The target is holo-[acyl-carrier-protein] synthase from Synergistota.

Target sequence: MIIGVGVDMCSIARMRGKIGVPGFLERVFVEEELEYAMGRHDPAQSLAASFAAREAVAKAFGIGLARMGFKGAWVRRTSSGPVVCLDDKMVKYGEGIGLRSVHLSITHEGGMALAFVVLEGDG

Starting nanobody (VHH), numbered sequentially along the chain: EVQLVESGGGLVQPGGSLTLSCAASGFTFSNYFMAWYRQAPGKKRELVAFITRSGKTSYMDSVKGRFTISRDNAKNSVYLQMNSLRAEDTAVYYCAAINVSKPAASWGQGTLVTVSS

The two are predicted to dock like this:
């Protein structure tokens, strides 16, 4: 059953500006996200999607990004599309609420990255 | 402590070339992503070029085809080859060392590039 949903949008232009802020990249993103994004035509587009995904995950869990932390969830790009990874703390939290799967969809339109997250579990 | 020293900036005419260098010390260089940022007067600092630990590169749109980032792990150095320079490339250029496991970003003092007739 669905035990949570979350959606968020992140401006690509705003993310492009944040890339220039000292400490931002290493504070917010994990190594595999930076390795992927910096190999793309527009790194800000990929990083905006990864940021929106974090917000969407936090909303779906109902705990907010400050409590989850920037590195509590991240996006892994696979041949089958993007997936959510969770740190050990978030895996344990998810087990406590019956979480089985995290579903992620990402799209880009109008200078925005949008991430939609569904938490599926046994409630 | 990470130490980064940029060099190679100067005054150059439009259409000219410069090579910026950044010598790094105080850390295991091959473990760091390296980048060049620039800041023009009155503007926000912006990413110019980025090179990953595996050697993947990315560039801002306005410098693609004109600038090349490279690294030499044996010499603990990162470079920015700048060709076909334009007046809008005038800025202070900063070398940055980035490691996600050690979140304190490290920056050099910057080197000034002035493109002017």
């Amino acid at each position: 059953m669905i035990i949570g949903v979350g959606v968020d949008m992140c401006s690509i232009a705003r993310m492009r500006g944040k890339i220039g802020v000292p400490g931002f990249l290493e504070r917010v993103f994990v190594e595999e996200e930076l390795e992927y994004a910096m190999g793309r035509h527009d790194p800000a587009q990929s990083l905006a999607a990864s940021f929106a995904a974090r917000e969407a995950v936090a909303k779906a869990f109902g705990i907010g990004l400050a409590r989850m932390g920037f590195k509590g969830a991240w996006v892994r790009r696979t041949s089958s599309g993007p997936v959510v990874c969770l740190d050990d703390k978030m895996v344990k939290y998810g087990e406590g609420i019956g979480l089985r799967s995290v579903h992620l969809s990402i799209t880009h339109e109008g200078g925005m990255a949008l991430a939609f997250v569904v938490l599926e579990g046994d409630g | 402590e990470v130490q980064l020293v940029e060099s190679g900036g100067g005054l150059v005419q439009p259409g000219g070339s410069l090579t910026l260098s950044c010598a790094a010390s105080g850390f295991t260089f091959s473990n760091y992503f390296m980048a060049w940022y620039r800041q023009a007067p009155g503007k926000k600092r912006e990413l110019v070029a980025f090179i990953t630990r595996s050697g993947k590169t990315s560039y801002m749109d306005s410098v693609k085809g004109r600038f090349t980032i490279s690294r030499d792990n044996a010499k603990n150095s990162v470079y920015l080859q700048m060709n076909s320079l334009r007046a809008e490339d005038t800025a202070v250029y900063y070398c940055a060392a980035i490691n996600v496991s050690k979140p304190a970003a490290s920056w050099g003092q910057g080197t000034l590039v002035t493109v002017s007739s």

Every structure and effect described here comes from a computational prediction of the interface, not from measurement.

## Variant 1: R53Y

Arg53, in the binder's CDR2, lies against target Glu31 and forms a salt bridge with it. With R53Y, the nanobody is expected to be an equally strong binder, and the mutation is not kept. Tyrosine still rests on Glu31, and binder Thr52 gains contact with target Met38, so the salt bridge appears replaceable.

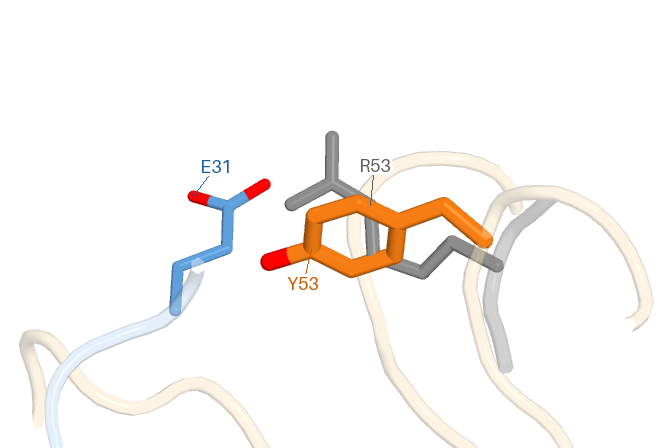
R53Y beside target Glu31, with the old side chain in gray, the new one in orange and target residues in blue. Throughout, dashed lines are the polar contacts of just the one model drawn; the description keeps to bonds found in a majority of the models.

## Variant 2: A105S

Binder Ala105, in CDR3, hydrogen-bonds through its backbone to target Glu26. A105S is expected to be neither a stronger nor a weaker binder, so alanine stays. Serine keeps the backbone bond and adds one from its hydroxyl to Glu26, which may only repay the cost of displacing water.

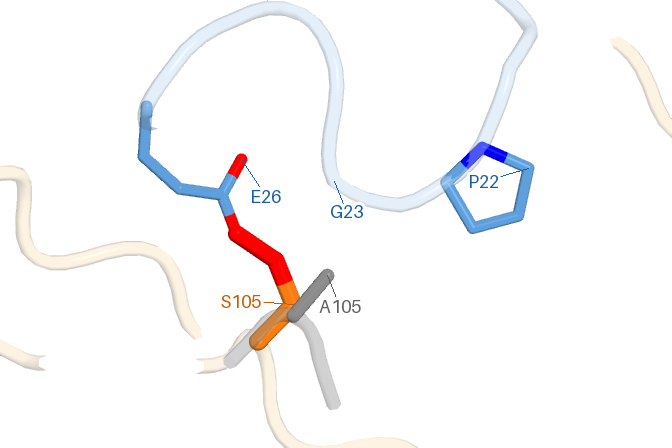
A105S with target Pro22, Gly23 and Glu26.

## Variant 3: P103L

P103L replaces a CDR3 proline that only grazes target Gly23 and Glu26. Expected binding strength is unchanged, and the parent sequence stands. Leucine reaches target Lys71, and binder Leu47 gains contact with target Gly20. However, the backbone hydrogen bonds from binder Val100 to target Lys71 and binder Ala105 to target Glu26 disappear, perhaps cancelling the gains.

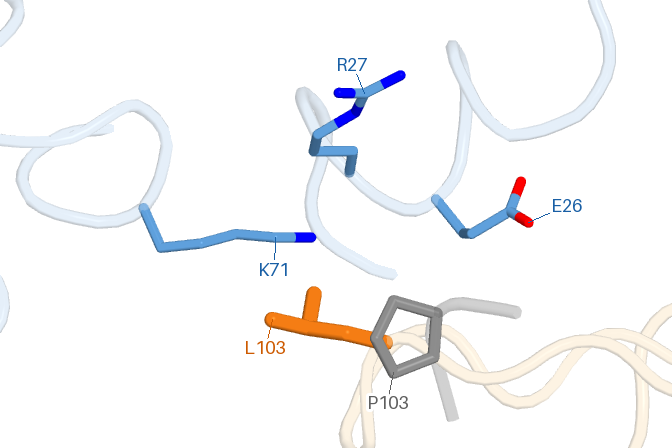
P103L with target Glu26, Arg27 and Lys71.

## Variant 4: A105G

A105G removes the methyl group of binder Ala105, whose backbone bonds to target Glu26. The variant is expected to be a comparable binder and is not carried forward. Glycine makes no consistent contact, while binder Pro103 settles against Glu26. The bond at position 105 seems dispensable.

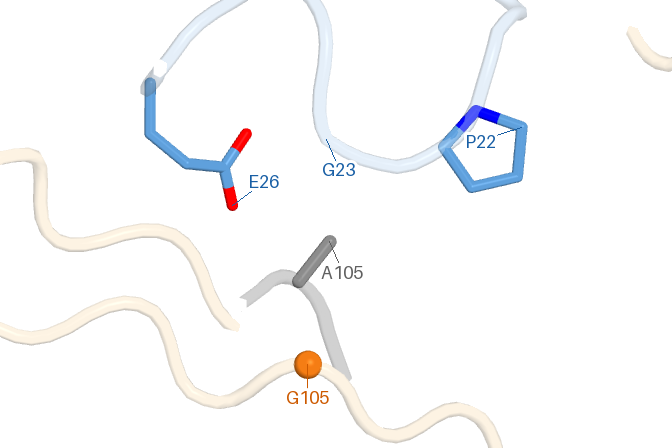
A105G near target Pro22, Gly23 and Glu26.

## Variant 5: S54G

Binder Ser54, in CDR2, hydrogen-bonds to Glu35 on a target helix. S54G leaves predicted binding about where it was, and serine is retained. Glycine has no lasting contact with the target, but binder Thr52 and Lys56 also engage Glu35 and probably make up for the missing hydroxyl.

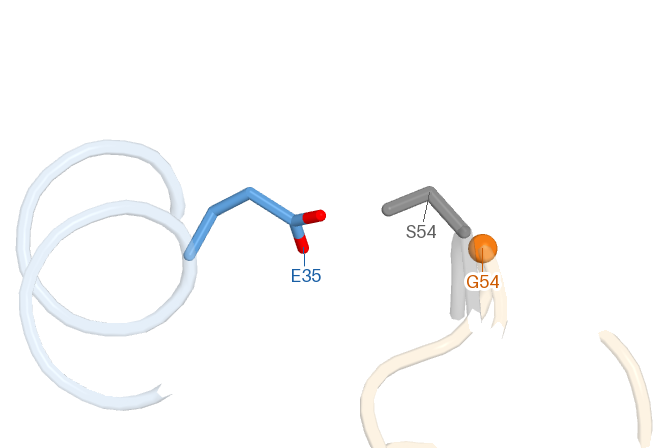
S54G beside target Glu35.

## Variant 6: F33K

The ring of binder Phe33, in CDR1, sits against target Glu31 and Leu34. F33K is expected to be a much weaker binder and is discarded. The complex has no reliable predicted arrangement, so new contacts cannot be read. Although lysine complements the nearby glutamates in charge, it probably cannot replace a flat, nonpolar surface against Leu34.

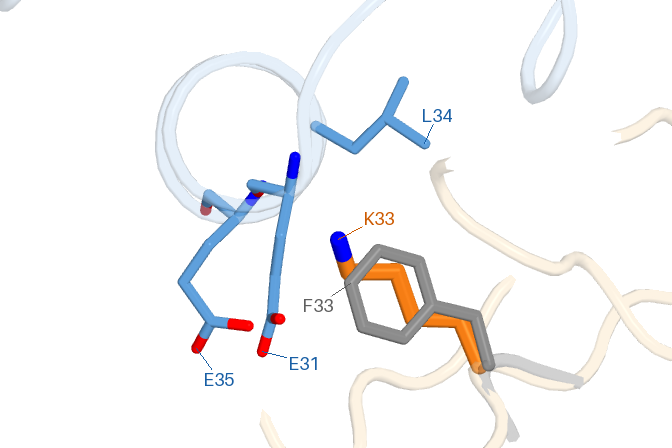
F33K laid onto the parent's pose, with target Glu31, Leu34 and Glu35.

## Variant 7: T52K

Binder Thr52, in CDR2, both touches and hydrogen-bonds to target Glu35. A weaker binder is expected from T52K, so threonine stays. Lysine forms a salt bridge with Glu35, bonds to its backbone and reaches target Met38. Meanwhile binder Phe33, Ser54 and Ser58 lose their respective contacts with target Glu31, Glu35 and Met38, suggesting that the long side chain crowds its neighbours.

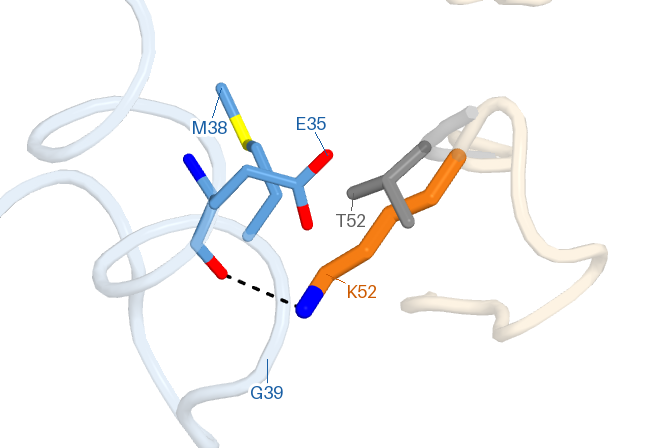
T52K with target Glu35, Met38 and Gly39.

## Variant 8: T52A

T52A shortens the same binder threonine, removing the hydroxyl that bonds to target Glu35. This variant is expected to bind about as strongly as the parent sequence, which is kept. Alanine only brushes Glu35, and binder Ala105 gains contact with target Pro22. Position 52 apparently tolerates a lost hydrogen bond better than added length and charge.

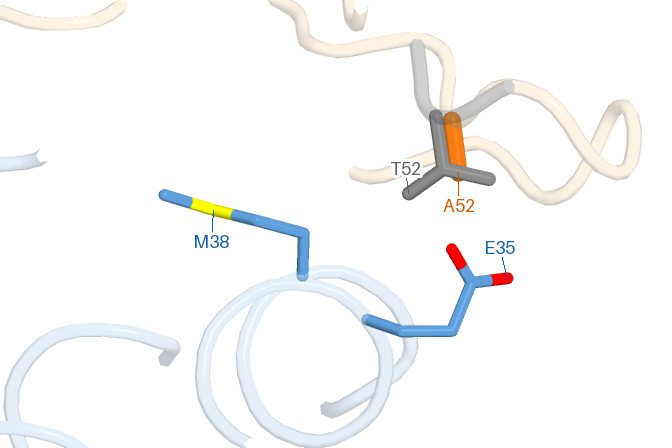
T52A with target Glu35 and Met38.

## Variant 9: N99S

Binder Asn99, in CDR3, makes only marginal contact with target Glu26. No real change in binding is expected from N99S, and it is not adopted. Serine is just as peripheral, which likely explains the result, although binder Thr52 picks up contact with target Met38.

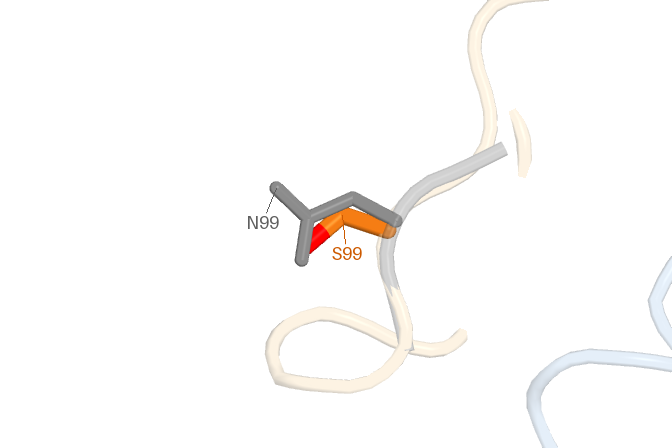
N99S, with no target residue close enough to be drawn.

## Variant 10: S54N

S54N puts an amide in place of the binder hydroxyl that bonds to target Glu35. The result is expected to be a similarly strong binder, and serine remains. Asparagine preserves the hydrogen bond. Since glycine performs comparably without it, position 54 appears permissive.

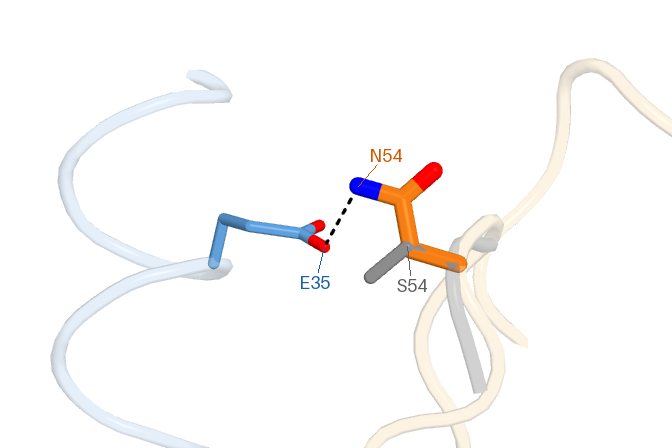
S54N beside target Glu35.

## Variant 11: V100E

Binder Val100, in CDR3, nestles against target Glu26 and Glu31, with its backbone bonded to target Lys71. V100E is expected to be a far weaker binder and is dropped. The prediction settles on no dependable binding geometry. A longer, negatively charged side chain between two glutamates plausibly suffers both crowding and repulsion.

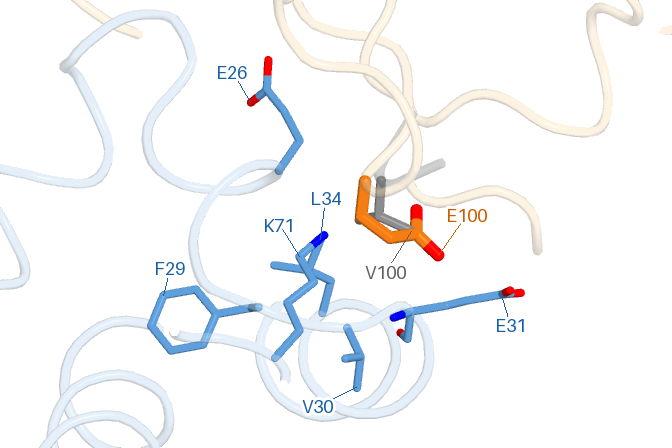
V100E with target Glu26, Phe29, Val30, Glu31, Leu34 and Lys71.

## Variant 12: F33Y

F33Y adds a hydroxyl to the binder ring that rests on target Glu31 and Leu34. The nanobody is expected to be a weaker binder, so phenylalanine stays. Tyrosine keeps both contacts, touches target Glu35 and hydrogen-bonds to both glutamates. These contacts do not explain the loss, though the cost of burying polar groups might.

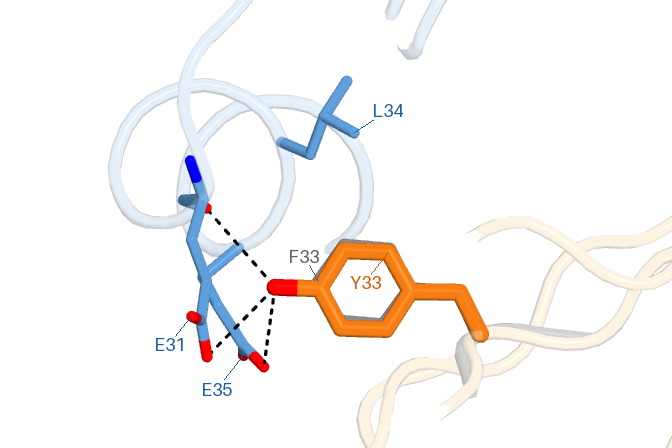
F33Y with target Glu31, Leu34 and Glu35.

## Variant 13: S58V

Binder Ser58, in CDR2, lies against target Met38. With S58V, a much weaker binder is expected, and the mutation is rejected. The nanobody can no longer be placed on the target with confidence. Valine would ordinarily suit a methionine neighbour, but its branched side chain may not fit this close to the helix.

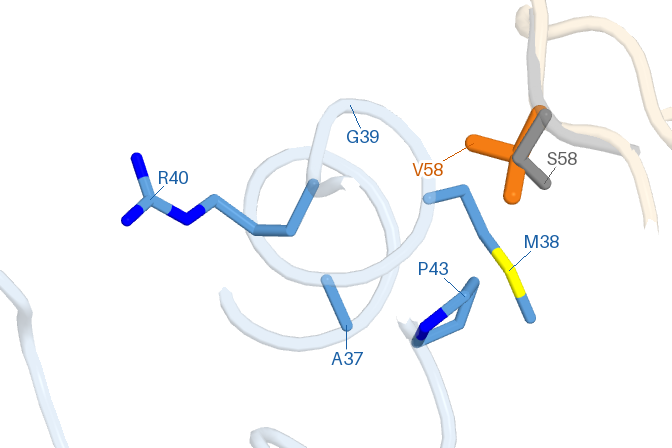
S58V laid onto the parent's pose, with target Ala37, Met38, Gly39, Arg40 and Pro43.

## Variant 14: V100S

V100S replaces the binder valine that contacts target Glu26 and Glu31 and bonds through its backbone to target Lys71. This variant is expected to be a stronger binder and becomes the parent sequence. Serine keeps the Lys71 bond, touches target Glu26 and Val30, and hydrogen-bonds to the backbone of target Phe29 and Glu31. A small hydroxyl seems to satisfy backbone groups that valine could only cover.

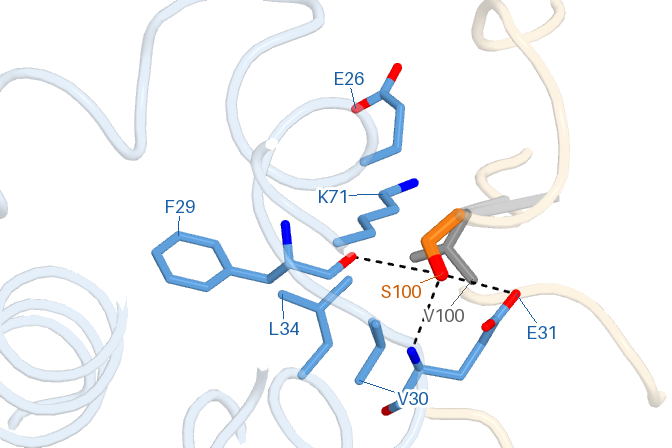
V100S with target Glu26, Phe29, Val30, Glu31, Leu34 and Lys71.

## Variant 15: S100K

Binder Ser100 now bonds to target Phe29, Glu31 and Lys71, and S100K exchanges it for a long, positive side chain. The expected result is a far weaker binder, so serine stays. Lysine contacts only Glu31, and binder Ser58 loses a hydrogen bond it had in the parent to the backbone of target Met38. Complementary charge apparently cannot compensate for poor fit.

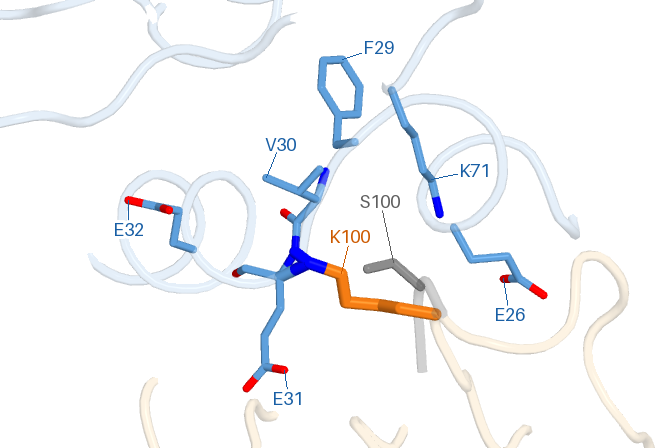
S100K with target Glu26, Phe29, Val30, Glu31, Glu32 and Lys71.

## Variant 16: S100Y

S100Y places an aromatic ring where binder Ser100 touches target Glu26 and Val30 and bonds to the nearby target backbone. It is expected to be a much weaker binder and is set aside. No trustworthy arrangement of the complex emerges. Glutamate, lysine and tyrosine all fare badly here despite their different chemistry, which points to limited space.

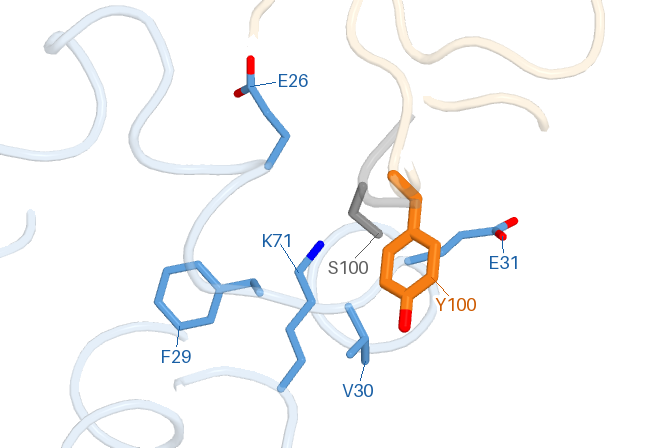
S100Y with target Glu26, Phe29, Val30, Glu31 and Lys71.

## Variant 17: P103N

In the current parent sequence, binder Pro103 has no consistent target contact. P103N is expected to be a stronger binder and is carried forward with V100S. Asparagine lies against target Arg27 and hydrogen-bonds to target Lys71, which also gains a bond from the side chain of binder Ser100. In exchange, Ser100 loses its contact with target Val30 and its bond to the target Glu31 backbone, and binder Ser58 loses its bond to target Met38. Polar pairing with Lys71 may outweigh these losses. Leucine offers no such pairing, though it was tested with Val100 in place.

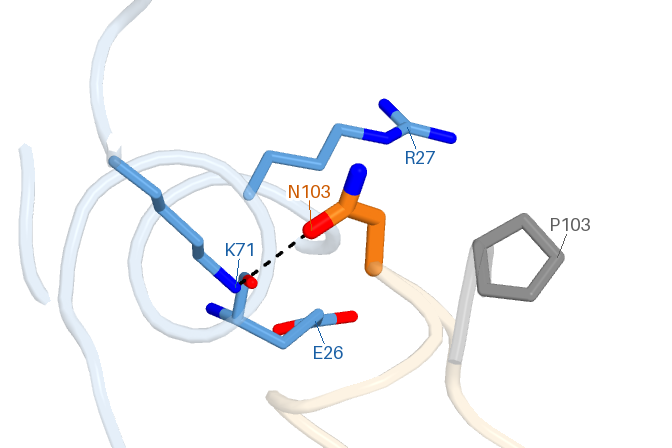
P103N with target Glu26, Arg27 and Lys71.

## Variant 18: N99R

Binder Asn99 now skims target Glu26 and Glu31. N99R is expected to be neither a stronger nor a weaker binder, leaving the parent sequence unchanged. Arginine also stays at the fringe of both glutamates, probably too loosely placed to benefit from its charge. Backbone-mediated hydrogen bonds appear from binder Arg53, Ser58 and Ser100 to target Glu35, Met38 and Glu31, respectively, without evident benefit.

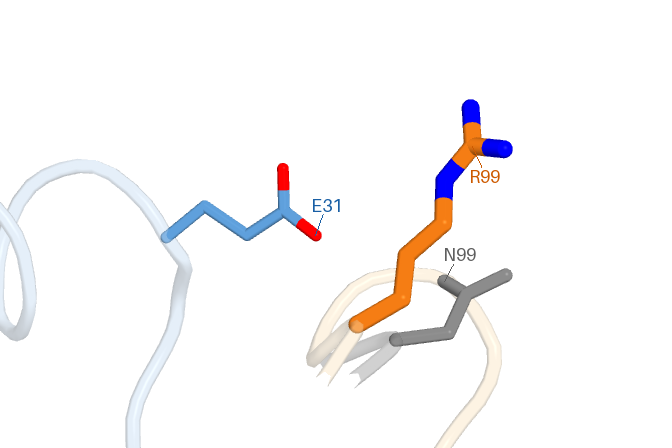
N99R beside target Glu31.

## Variant 19: A104K

Binder Ala104, in CDR3, has only glancing contact with target Glu26. With A104K, the nanobody is expected to be a stronger binder, and the mutation is kept. Lysine itself scarcely reaches Glu26. Elsewhere, binder Arg53 gains a salt bridge and a backbone hydrogen bond to target Glu35, and binder Ser58 regains its bond to the target Met38 backbone. Similar hydrogen bonds accompany N99R without helping, so contacts explain the gain only partly. Longer-range attraction to this acidic surface may contribute.

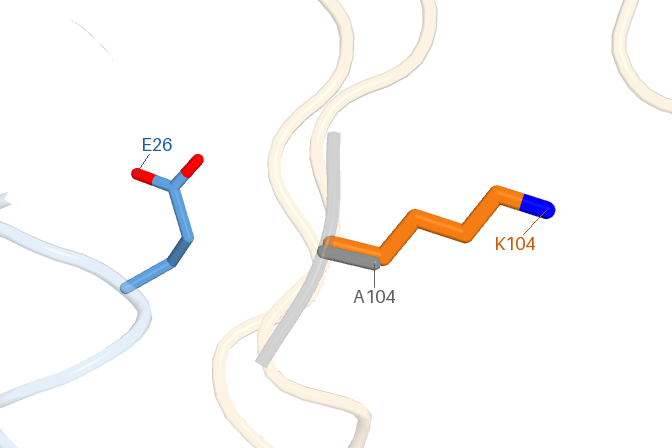
A104K beside target Glu26.

## The resulting design

The best design overall carries V100S, P103N and A104K, all in CDR3. It is expected to be a much stronger binder than the starting nanobody, and its interface is predicted with confidence.

Final sequence: EVQLVESGGGLVQPGGSLTLSCAASGFTFSNYFMAWYRQAPGKKRELVAFITRSGKTSYMDSVKGRFTISRDNAKNSVYLQMNSLRAEDTAVYYCAAINSSKNKASWGQGTLVTVSS

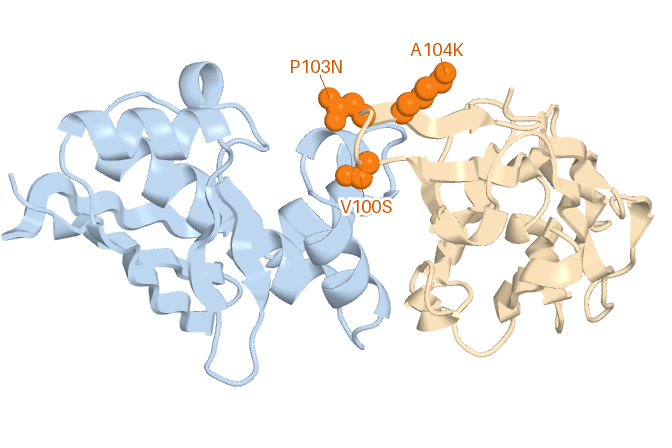
The whole final complex, with the target in pale blue, the binder in pale orange and the side chains changed by V100S, P103N and A104K as orange spheres.

## What this target wants from a binder

The modelled interface centres on the target helix bearing Glu31, Leu34, Glu35 and Met38, which CDR1 and CDR2 cover. CDR3 engages target Glu26, Arg27, Phe29, Glu31 and Lys71. Binder Phe50 meets target Leu25 and Met38, while framework Tyr37, Arg45, Leu47 and Trp107 cover target Ile19, Gly20 and Pro22. These five binder positions are untested.

The predictions favor close fit at three sensitive binder positions: phenylalanine at 33 for a nonpolar ring against target Leu34, and serines at 58 and 100 for small hydroxyls that reach the target backbone. They also favor asparagine at 103 to pair with target Lys71 and, for less certain reasons, lysine at 104. Binder positions 53, 54, 99 and 105 tolerate the substitutions tried, and 52 accepts alanine.

The predictions disfavor long or bulky side chains at binder position 100, valine at 58 and tyrosine at 33. They also caution against adding positive charge simply because the site is acidic, since lysine at 33, 52 or 100 is expected to give a weaker binder. An added hydrogen bond or salt bridge is no assurance of stronger predicted binding, and the side chain must first suit the space available.